# Reading a nanobody interface on a MerR family regulator

The target is a MerR family transcriptional regulator from Lachnospiraceae, possibly just one domain of it. Its binding site comprises a strand from Glu36 to Glu40, loop residues Lys4 to Leu7, Arg34, Pro35, Asn41 and Thr47, and the helical Phe49 and Glu53.

Target sequence: MNRKNYLYSSGEFAKLTGVNKRTLHYYNEIGLFRPEIIGENGYHYYTCFQFTELELILTLRKIGLSIDEIKDYSSRPSDESFTEMMTKNKHPPA

Starting nanobody: QVQLQESGGGLVQAGGSLRLSCAASGRTSSIKMVGWFRKAPGKEREFVAAIRWISGNTYYADSVKGRFAFSRDNAKNTVYLQMNSLKPEDTAVYYCVASERRYLSVTEGEEGQYWGQGTQVTVSS

Predicted starting complex, target first:
């Protein structure tokens, strides 16, 4: 099976990432991290491309970025935005 | 705005095949995902299949995996859903959906999503 075309249920994704389903639901609710397919009755599906995205989000939270700062970064189209964000956080305003 | 027009539905016997088409027009350059949802009488609208527009990766609900194939024709701004080995359980109105976001949602009011009018597929036993 081609893993690039596989859909992970919320339970599978939670197990593989170590992030509980309640947290994944919350992240979708606030727009921080959404499943790639949002179905009826709470059926949420994630793709293999989202493992790295979630890891990055969790890392940014650990280094102190707020939810709003992470959402602003996530709306940008390129990896150069990450470098700019890291430079900005190395020199915070007084 | 984006307009979607589905076609290719109809009546077919179980085990038969149909090919659905979804032609997109309007401001389509911002579309990131296209998919199909279906609504059967007495059931909730459910996910069927999706394609990531740029990468071409395809995804299928478990109930259709191995029987349905999603493809696209870039020259015509059109996607196709080839439906083989059809079952009576596949009877539904099939809706094409296009999204400007990196996700597809069953929610009709979702911002950045556009829905077609639907095409009826009826599979007789």
């Amino acid at each position: 099976m081609n893993r690039k075309n596989y859909l992970y249920s919320s339970g599978e994704f939670a197990k593989l990432t170590g992030v509980n389903k309640r947290t994944l639901h919350y992240y979708n609710e606030i727009g921080l991290f959404r499943p790639e397919i949002i179905g009826e009755n709470g059926y949420h599906y994630y793709t293999c491309f989202q493992f790295t995205e979630l890891e990055l989000i969790l890392t940014l939270r650990k280094i102190g970025l707020s939810i709003d700062e992470i959402k602003d970064y996530s709306s940008r189209p390129s990896d150069e935005s990450f470098t700019e964000m890291m430079t900005k956080n190395k020199h915070p305003p007084a | 705005q984006v307009q979607l027009q589905e076609s290719g539905g109809g009546l077919v016997q179980a085990g038969g095949s149909l090919r659905l088409s979804c032609a997109a027009s309007g401001r389509t350059s911002s579309i990131k995902m296209v998919g199909w949802f279906r609504k059967a009488p007495g059931k909730e609208r459910e996910f069927v299949a999706a394609i990531r527009w740029i990468s071409g990766n395809t995804y299928y609900a478990d109930s259709v995996k191995g029987r349905f194939a999603f493809s696209r024709d870039n020259a015509k701004n059109t996607v196709y859903l080839q439906m083989n080995s059809l079952k009576p359980e596949d009877t539904a109105v099939y809706y094409c959906v296009a999204s400007e976001r990196r996700y597809l949602s069953v929610t009709e009011g979702e911002e950045g999503q556009y829905w077609g009018q639907g095409t009826q597929v009826t599979v007789s036993s």

Numbering runs sequentially along each chain, not by an antibody scheme. Every structure and binding outcome here is computed, and none is measured. Each design mutates the best nanobody so far, called the parent, and is compared with it.

## 1. Position 55

Glycine goes in place of the binder's Ser55, a CDR2 residue with no lasting target contact. The predicted outcome is a gain of affinity, and this design becomes the parent. Glycine makes no lasting contact either, so any benefit may come from letting the loop turn more easily.

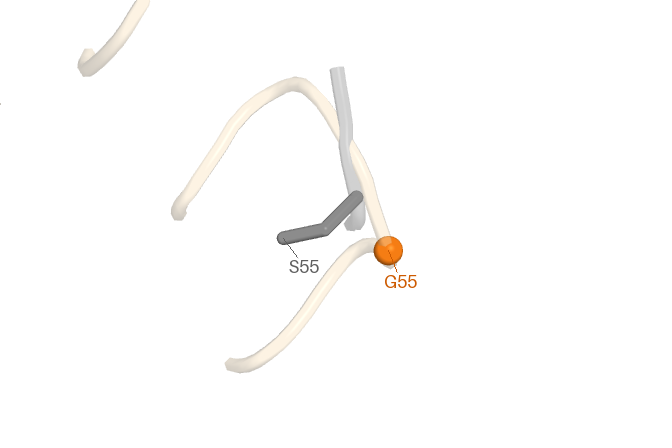
Glycine in place of Ser55, with old side chains gray, new ones orange and target residues blue, though none is near enough to draw here. These views use one predicted model apiece and draw its polar contacts as dashes; the description keeps to bonds found in a majority of the models.

## 2. Position 50

Isoleucine goes in place of Ala50 in CDR2, which grazes the target's Ile37. This variant is predicted to bind far more weakly, and the parent stays. No reliable pose emerges, perhaps because a branched side chain cannot fit where a methyl group sits.

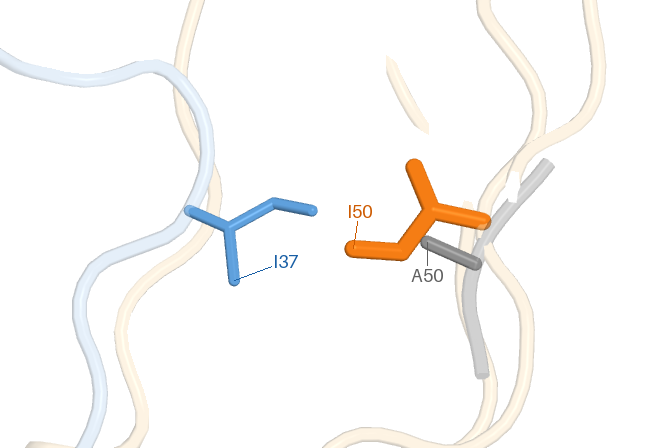
Isoleucine in place of Ala50, beside target Ile37.

## 3. Positions 57 and 102

Serine goes in place of Asn57 (CDR2), and tyrosine in place of Arg102 (CDR3). Asn57 lies against the target's Lys4 and Phe49 and hydrogen-bonds to its Asn5, while Arg102 forms a salt bridge with target Glu53.

The pair is predicted to reduce affinity sharply and is dropped. The pose shifts, Ser57 only brushes its former partners, and Tyr102 skims target Glu36. Either lost polar interaction could be responsible.

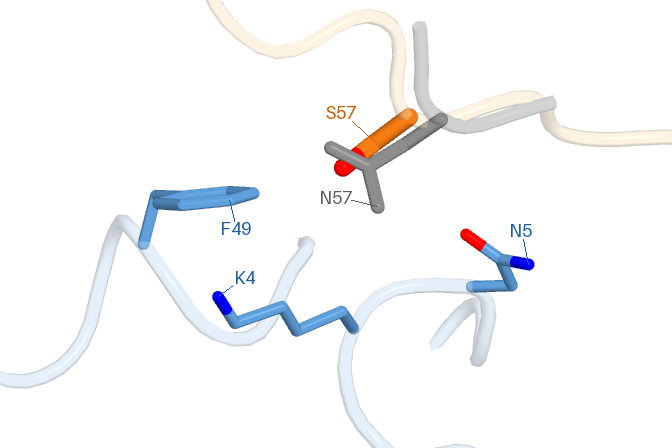
Serine in place of Asn57, near target Lys4, Asn5 and Phe49.

## 4. Positions 54 and 106

Serine goes in place of Ile54 (CDR2), which has no steady contact, and leucine in place of Val106 (CDR3). Val106 makes a backbone hydrogen bond with target Ile38 and rests against Gly39.

Put simply, the modelled binder holds on much less tightly, so the parent stays. Leu106 keeps those contacts and reaches target Glu40, which also gains a salt bridge from binder Arg45. Ser54 remains unengaged. The contacts do not explain the loss.

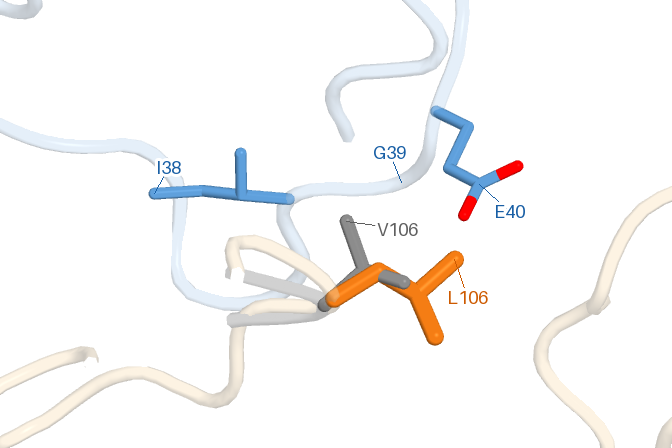
Leucine in place of Val106, along target Ile38, Gly39 and Glu40.

## 5. Position 52

Isoleucine goes in place of Arg52 in CDR2, which lies against target Glu36 and Phe49 and forms a salt bridge with Glu36. The computed binding outcome is a large loss, and the mutation is discarded. No convincing pose remains, suggesting that this acidic spot needs arginine's reach and charge.

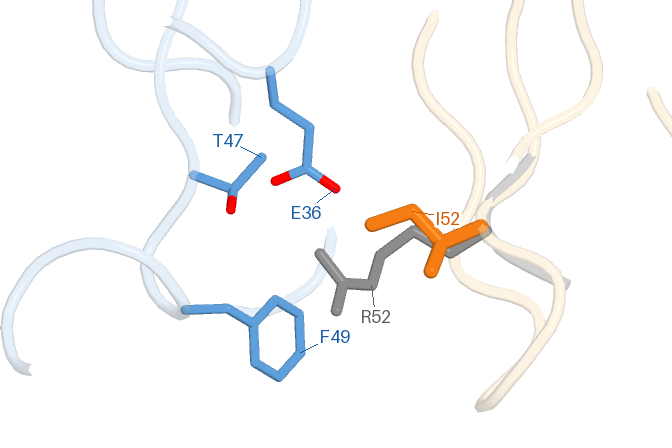
Isoleucine in place of Arg52, overlaid on the parent's pose near target Glu36, Thr47 and Phe49.

## 6. Position 102

Lysine goes in place of Arg102, the partner of target Glu53. The prediction flags an affinity gain, making this the new parent. In this model Lys102 only grazes target Glu36, and binder Asn57 leaves target Lys4. Positive charge is preserved near acidic residues, but the contacts do not account for the gain.

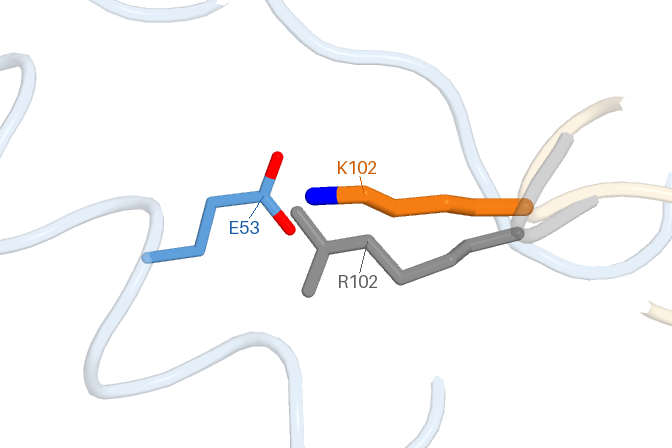
Lysine in place of Arg102, with target Glu53.

## 7. Position 107

Serine goes in place of Thr107, a CDR3 residue without a stable target contact. The predicted outcome is essentially unchanged affinity, so the parent stays. Serine is equally unengaged, and the missing methyl group seems unimportant.

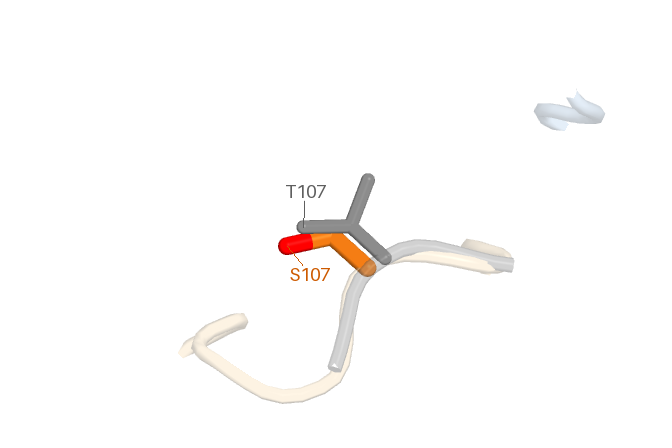
Serine in place of Thr107, with no target residue in range.

## 8. Position 105

Valine goes in place of Ser105 in CDR3, which sits against target Ile38. This variant is a weaker binder in the prediction and is set aside. Valine still meets Ile38, but binder Met33 loses target Glu36. The added bulk may nudge the loops out of position.

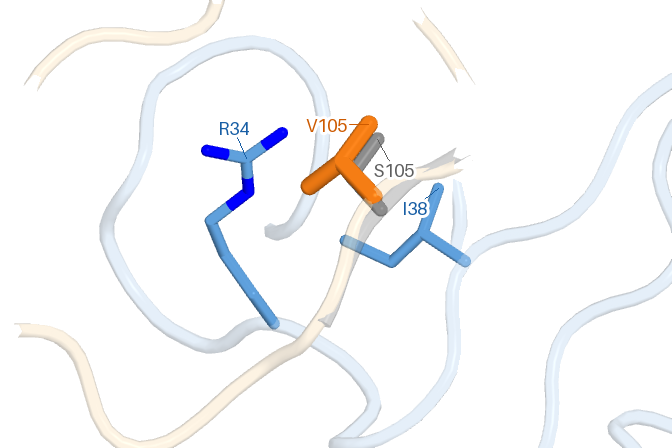
Valine in place of Ser105, near target Arg34 and Ile38.

## 9. Position 33

Isoleucine goes in place of Met33 in CDR1, which leans on target Glu36. The mutation is predicted to preserve affinity, and the parent is retained. Isoleucine makes the same contact, so either nonpolar side chain appears adequate.

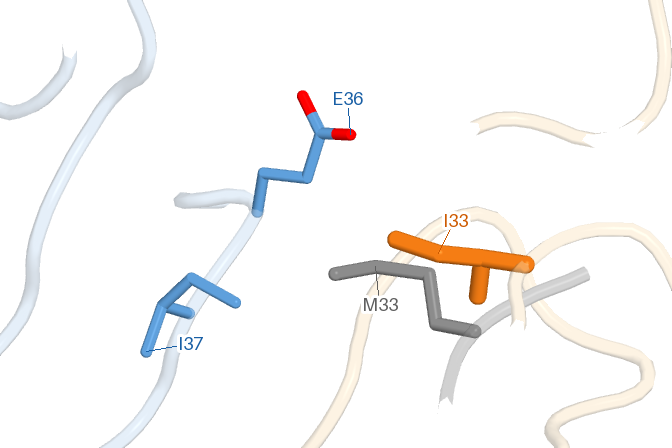
Isoleucine in place of Met33, near target Glu36 and Ile37.

## 10. Position 59

Glycine goes in place of Tyr59 in CDR2. The tyrosine hydrogen-bonds to the backbone of target Lys4 and covers Asn5, Tyr6, Leu7 and Thr47. In the model, the binder sticks about as well as before, and the parent stays.

Gly59 merely brushes target Tyr6, and binder Asn57 and Thr58 lose their hydrogen bonds to Asn5. Possibly in compensation, binder Phe47 meets Tyr6 and Arg52 gains a salt bridge with target Glu53. A residue with many contacts can still be dispensable.

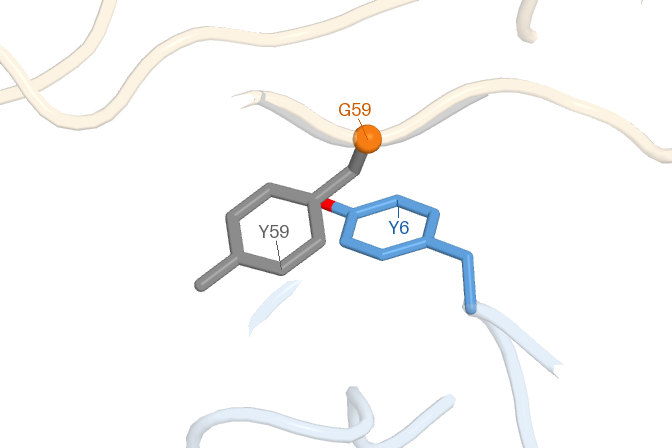
Glycine in place of Tyr59 beside target Tyr6, with the old binder overlaid on the new pose.

## 11. Positions 105 and 106

Isoleucine goes in place of Ser105, and leucine in place of Val106. Both old residues contact target Ile38, and Val106 also meets Gly39 and Glu40. The predicted result is a heavy loss of binding, and neither mutation is kept.

Their own contacts survive, but binder Met33 loses target Glu36, and binder Tyr103 loses Ile38 and its hydrogen bond to Arg34. Crowding is plausible, in line with designs 4 and 8, although neither mutation is isolated.

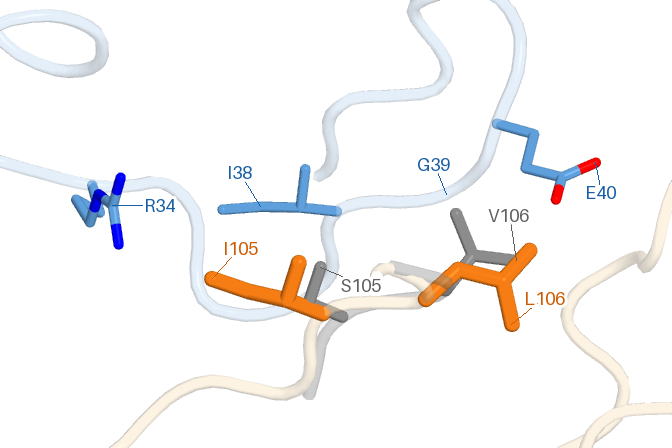
Isoleucine in place of Ser105 and leucine in place of Val106, near target Arg34 and Ile38 to Glu40.

## 12. Position 106

Lysine goes in place of Val106, which lies along target Ile38 to Glu40. The prediction flags a large affinity loss, so the parent stands. No dependable pose is found. Although Glu40 offers an opposite charge, lysine is probably too long for this spot.

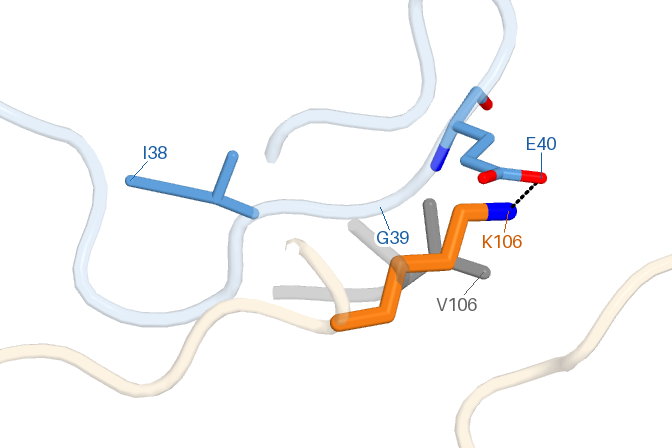
Lysine in place of Val106, by target Ile38, Gly39 and Glu40.

## 13. Positions 33 and 104

Isoleucine goes in place of both Met33 and Leu104. Met33 touches target Glu36. Leu104, in CDR3, rests against target Ile37 and makes backbone hydrogen bonds with Glu36 and Ile38. The predicted outcome is higher affinity, and this design becomes the parent.

Both isoleucines keep those contacts, while binder Arg52 settles against Glu36 and Tyr59 reaches Ile37. Since Ile33 alone is neutral, the gain probably involves Ile104, perhaps in combination with it. Isoleucine's beta-branched side chain favors the extended backbone that strand pairing needs.

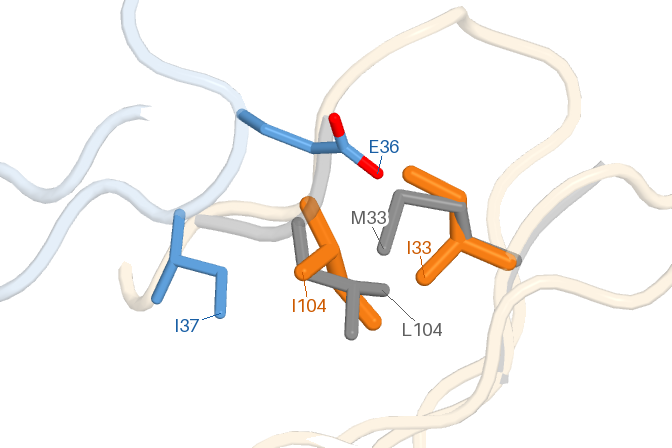
Isoleucine in place of Met33 and Leu104, beside target Glu36 and Ile37.

## 14. Positions 52 and 59

Phenylalanine goes in place of Arg52, the salt-bridge partner of target Glu36, and methionine in place of Tyr59, which covers target Lys4 to Leu7, Ile37 and Thr47. The variant is predicted to be a far weaker binder and is dropped. It has no trustworthy pose. Designs 5 and 10 make losing arginine the likelier cause, though methionine may contribute.

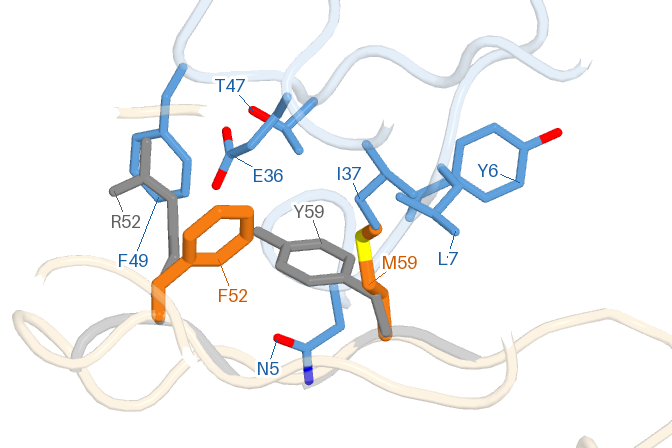
Phenylalanine in place of Arg52 and methionine in place of Tyr59, overlaid on the parent's pose near target Asn5 to Leu7, Glu36, Ile37 and Phe49.

## 15. Position 103

Glutamine goes in place of Tyr103 in CDR3, which hydrogen-bonds to target Arg34 and lies across Arg34, Glu36 and Ile38. This is predicted to reduce affinity, so the parent stays.

Glutamine touches the same residues but hydrogen-bonds to the backbone of target Pro35 instead. Elsewhere, several hydrogen bonds vanish, and binder Glu46 approaches the like-charged target Glu40, although Arg52 gains a salt bridge with Glu53. The flat ring may help hold the binder's orientation.

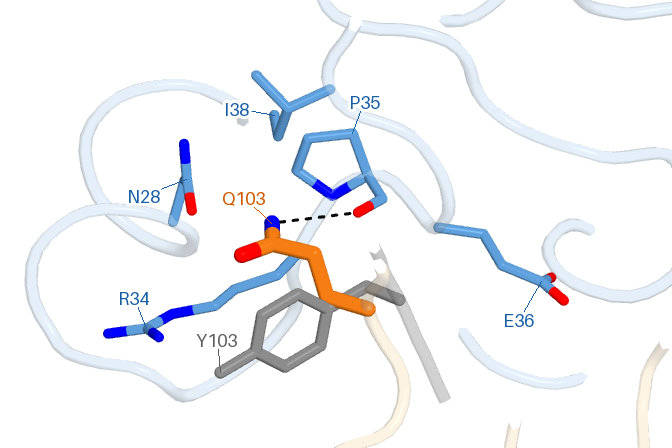
Glutamine in place of Tyr103, near target Arg34, Pro35, Glu36 and Ile38.

## 16. Positions 33 and 58

Lysine goes in place of Ile33, which touches target Glu36, and tyrosine in place of Thr58 (CDR2), which makes a backbone hydrogen bond to target Asn5. Put simply, the binder is expected to stick less tightly, and the pair is discarded.

Lys33 forms a salt bridge with Glu36, but Tyr58 only skims target Tyr6 and Phe49. Binder residues 57 to 59 lose their hydrogen bonds to target Lys4 and Asn5. Design 10 tolerates similar losses, so the cause is unclear. An extra salt bridge is evidently no guarantee.

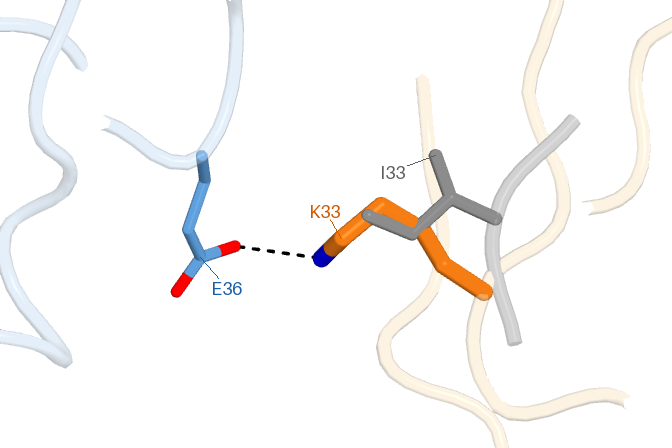
Lysine in place of Ile33, beside target Glu36.

## 17. Position 106

Alanine goes in place of Val106, which runs along target Ile38 to Glu40. The computed binding outcome is a wash, and valine is retained. Alanine keeps the backbone bond to Ile38 and the contact with Gly39, while binder Arg45 takes over at Glu40. This position seems to need its backbone and a compact side chain.

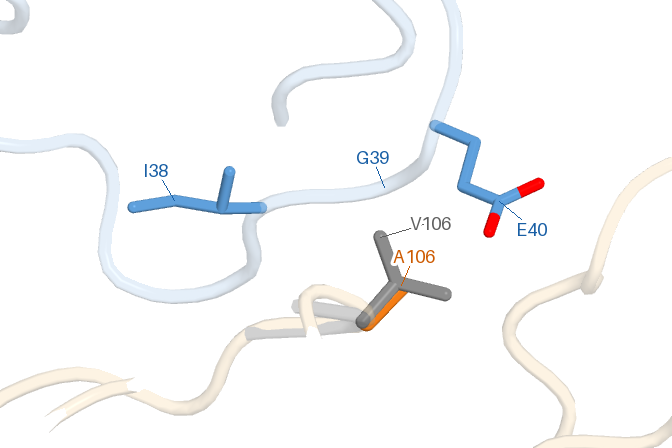
Alanine in place of Val106, along target Ile38, Gly39 and Glu40.

## 18. Position 107

Serine goes in place of Thr107, which still lacks a steady contact in the current parent. The prediction flags no real change in affinity, and the parent stays. Serine again stays clear of the target, which probably explains the indifference.

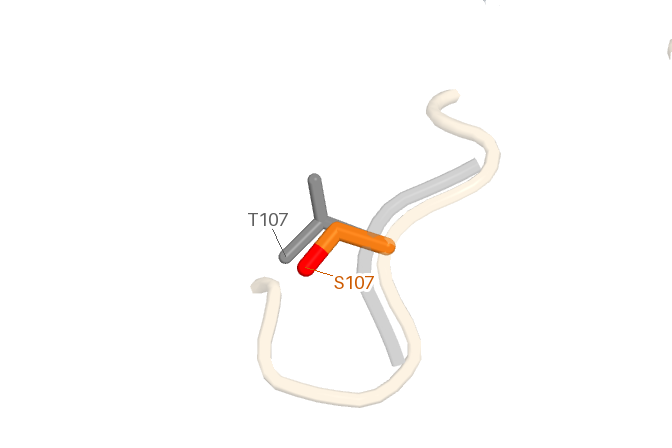
Serine in place of Thr107, with no target residue near enough to show.

## What this target wants

The best overall is design 13, carrying Ile33, Gly55, Lys102 and Ile104. It is predicted to bind far better than the starting nanobody, with moderate confidence in the modelled interface.

Final nanobody: QVQLQESGGGLVQAGGSLRLSCAASGRTSSIKIVGWFRKAPGKEREFVAAIRWIGGNTYYADSVKGRFAFSRDNAKNTVYLQMNSLKPEDTAVYYCVASERKYISVTEGEEGQYWGQGTQVTVSS

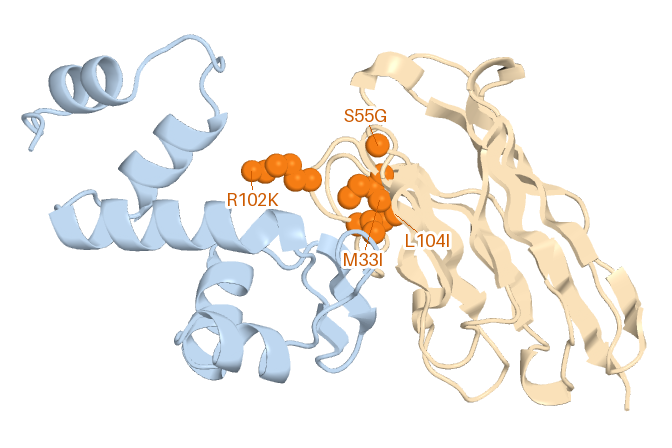
The final complex, with the target pale blue, the binder pale orange and side chains that differ from the start as orange spheres.

The predictions favor a CDR3 that pairs with the target's strand, with binder positions 104 and 106 making backbone bonds to Glu36 and Ile38. They favor isoleucine at 104 (tested only alongside Ile33), serine at 105, valine or alanine at 106, and tyrosine at 103 against target Arg34.

They also favor positive charge facing the target's glutamates: Arg52 at Glu36, and Lys102, which forms a salt bridge with Glu53 in the final model. In the binder, glycine suits position 55, and methionine or isoleucine suits 33, while Tyr59 and Thr107 appear replaceable. The changes to avoid are added bulk at 50, 105 or 106, and a nonpolar replacement for Arg52.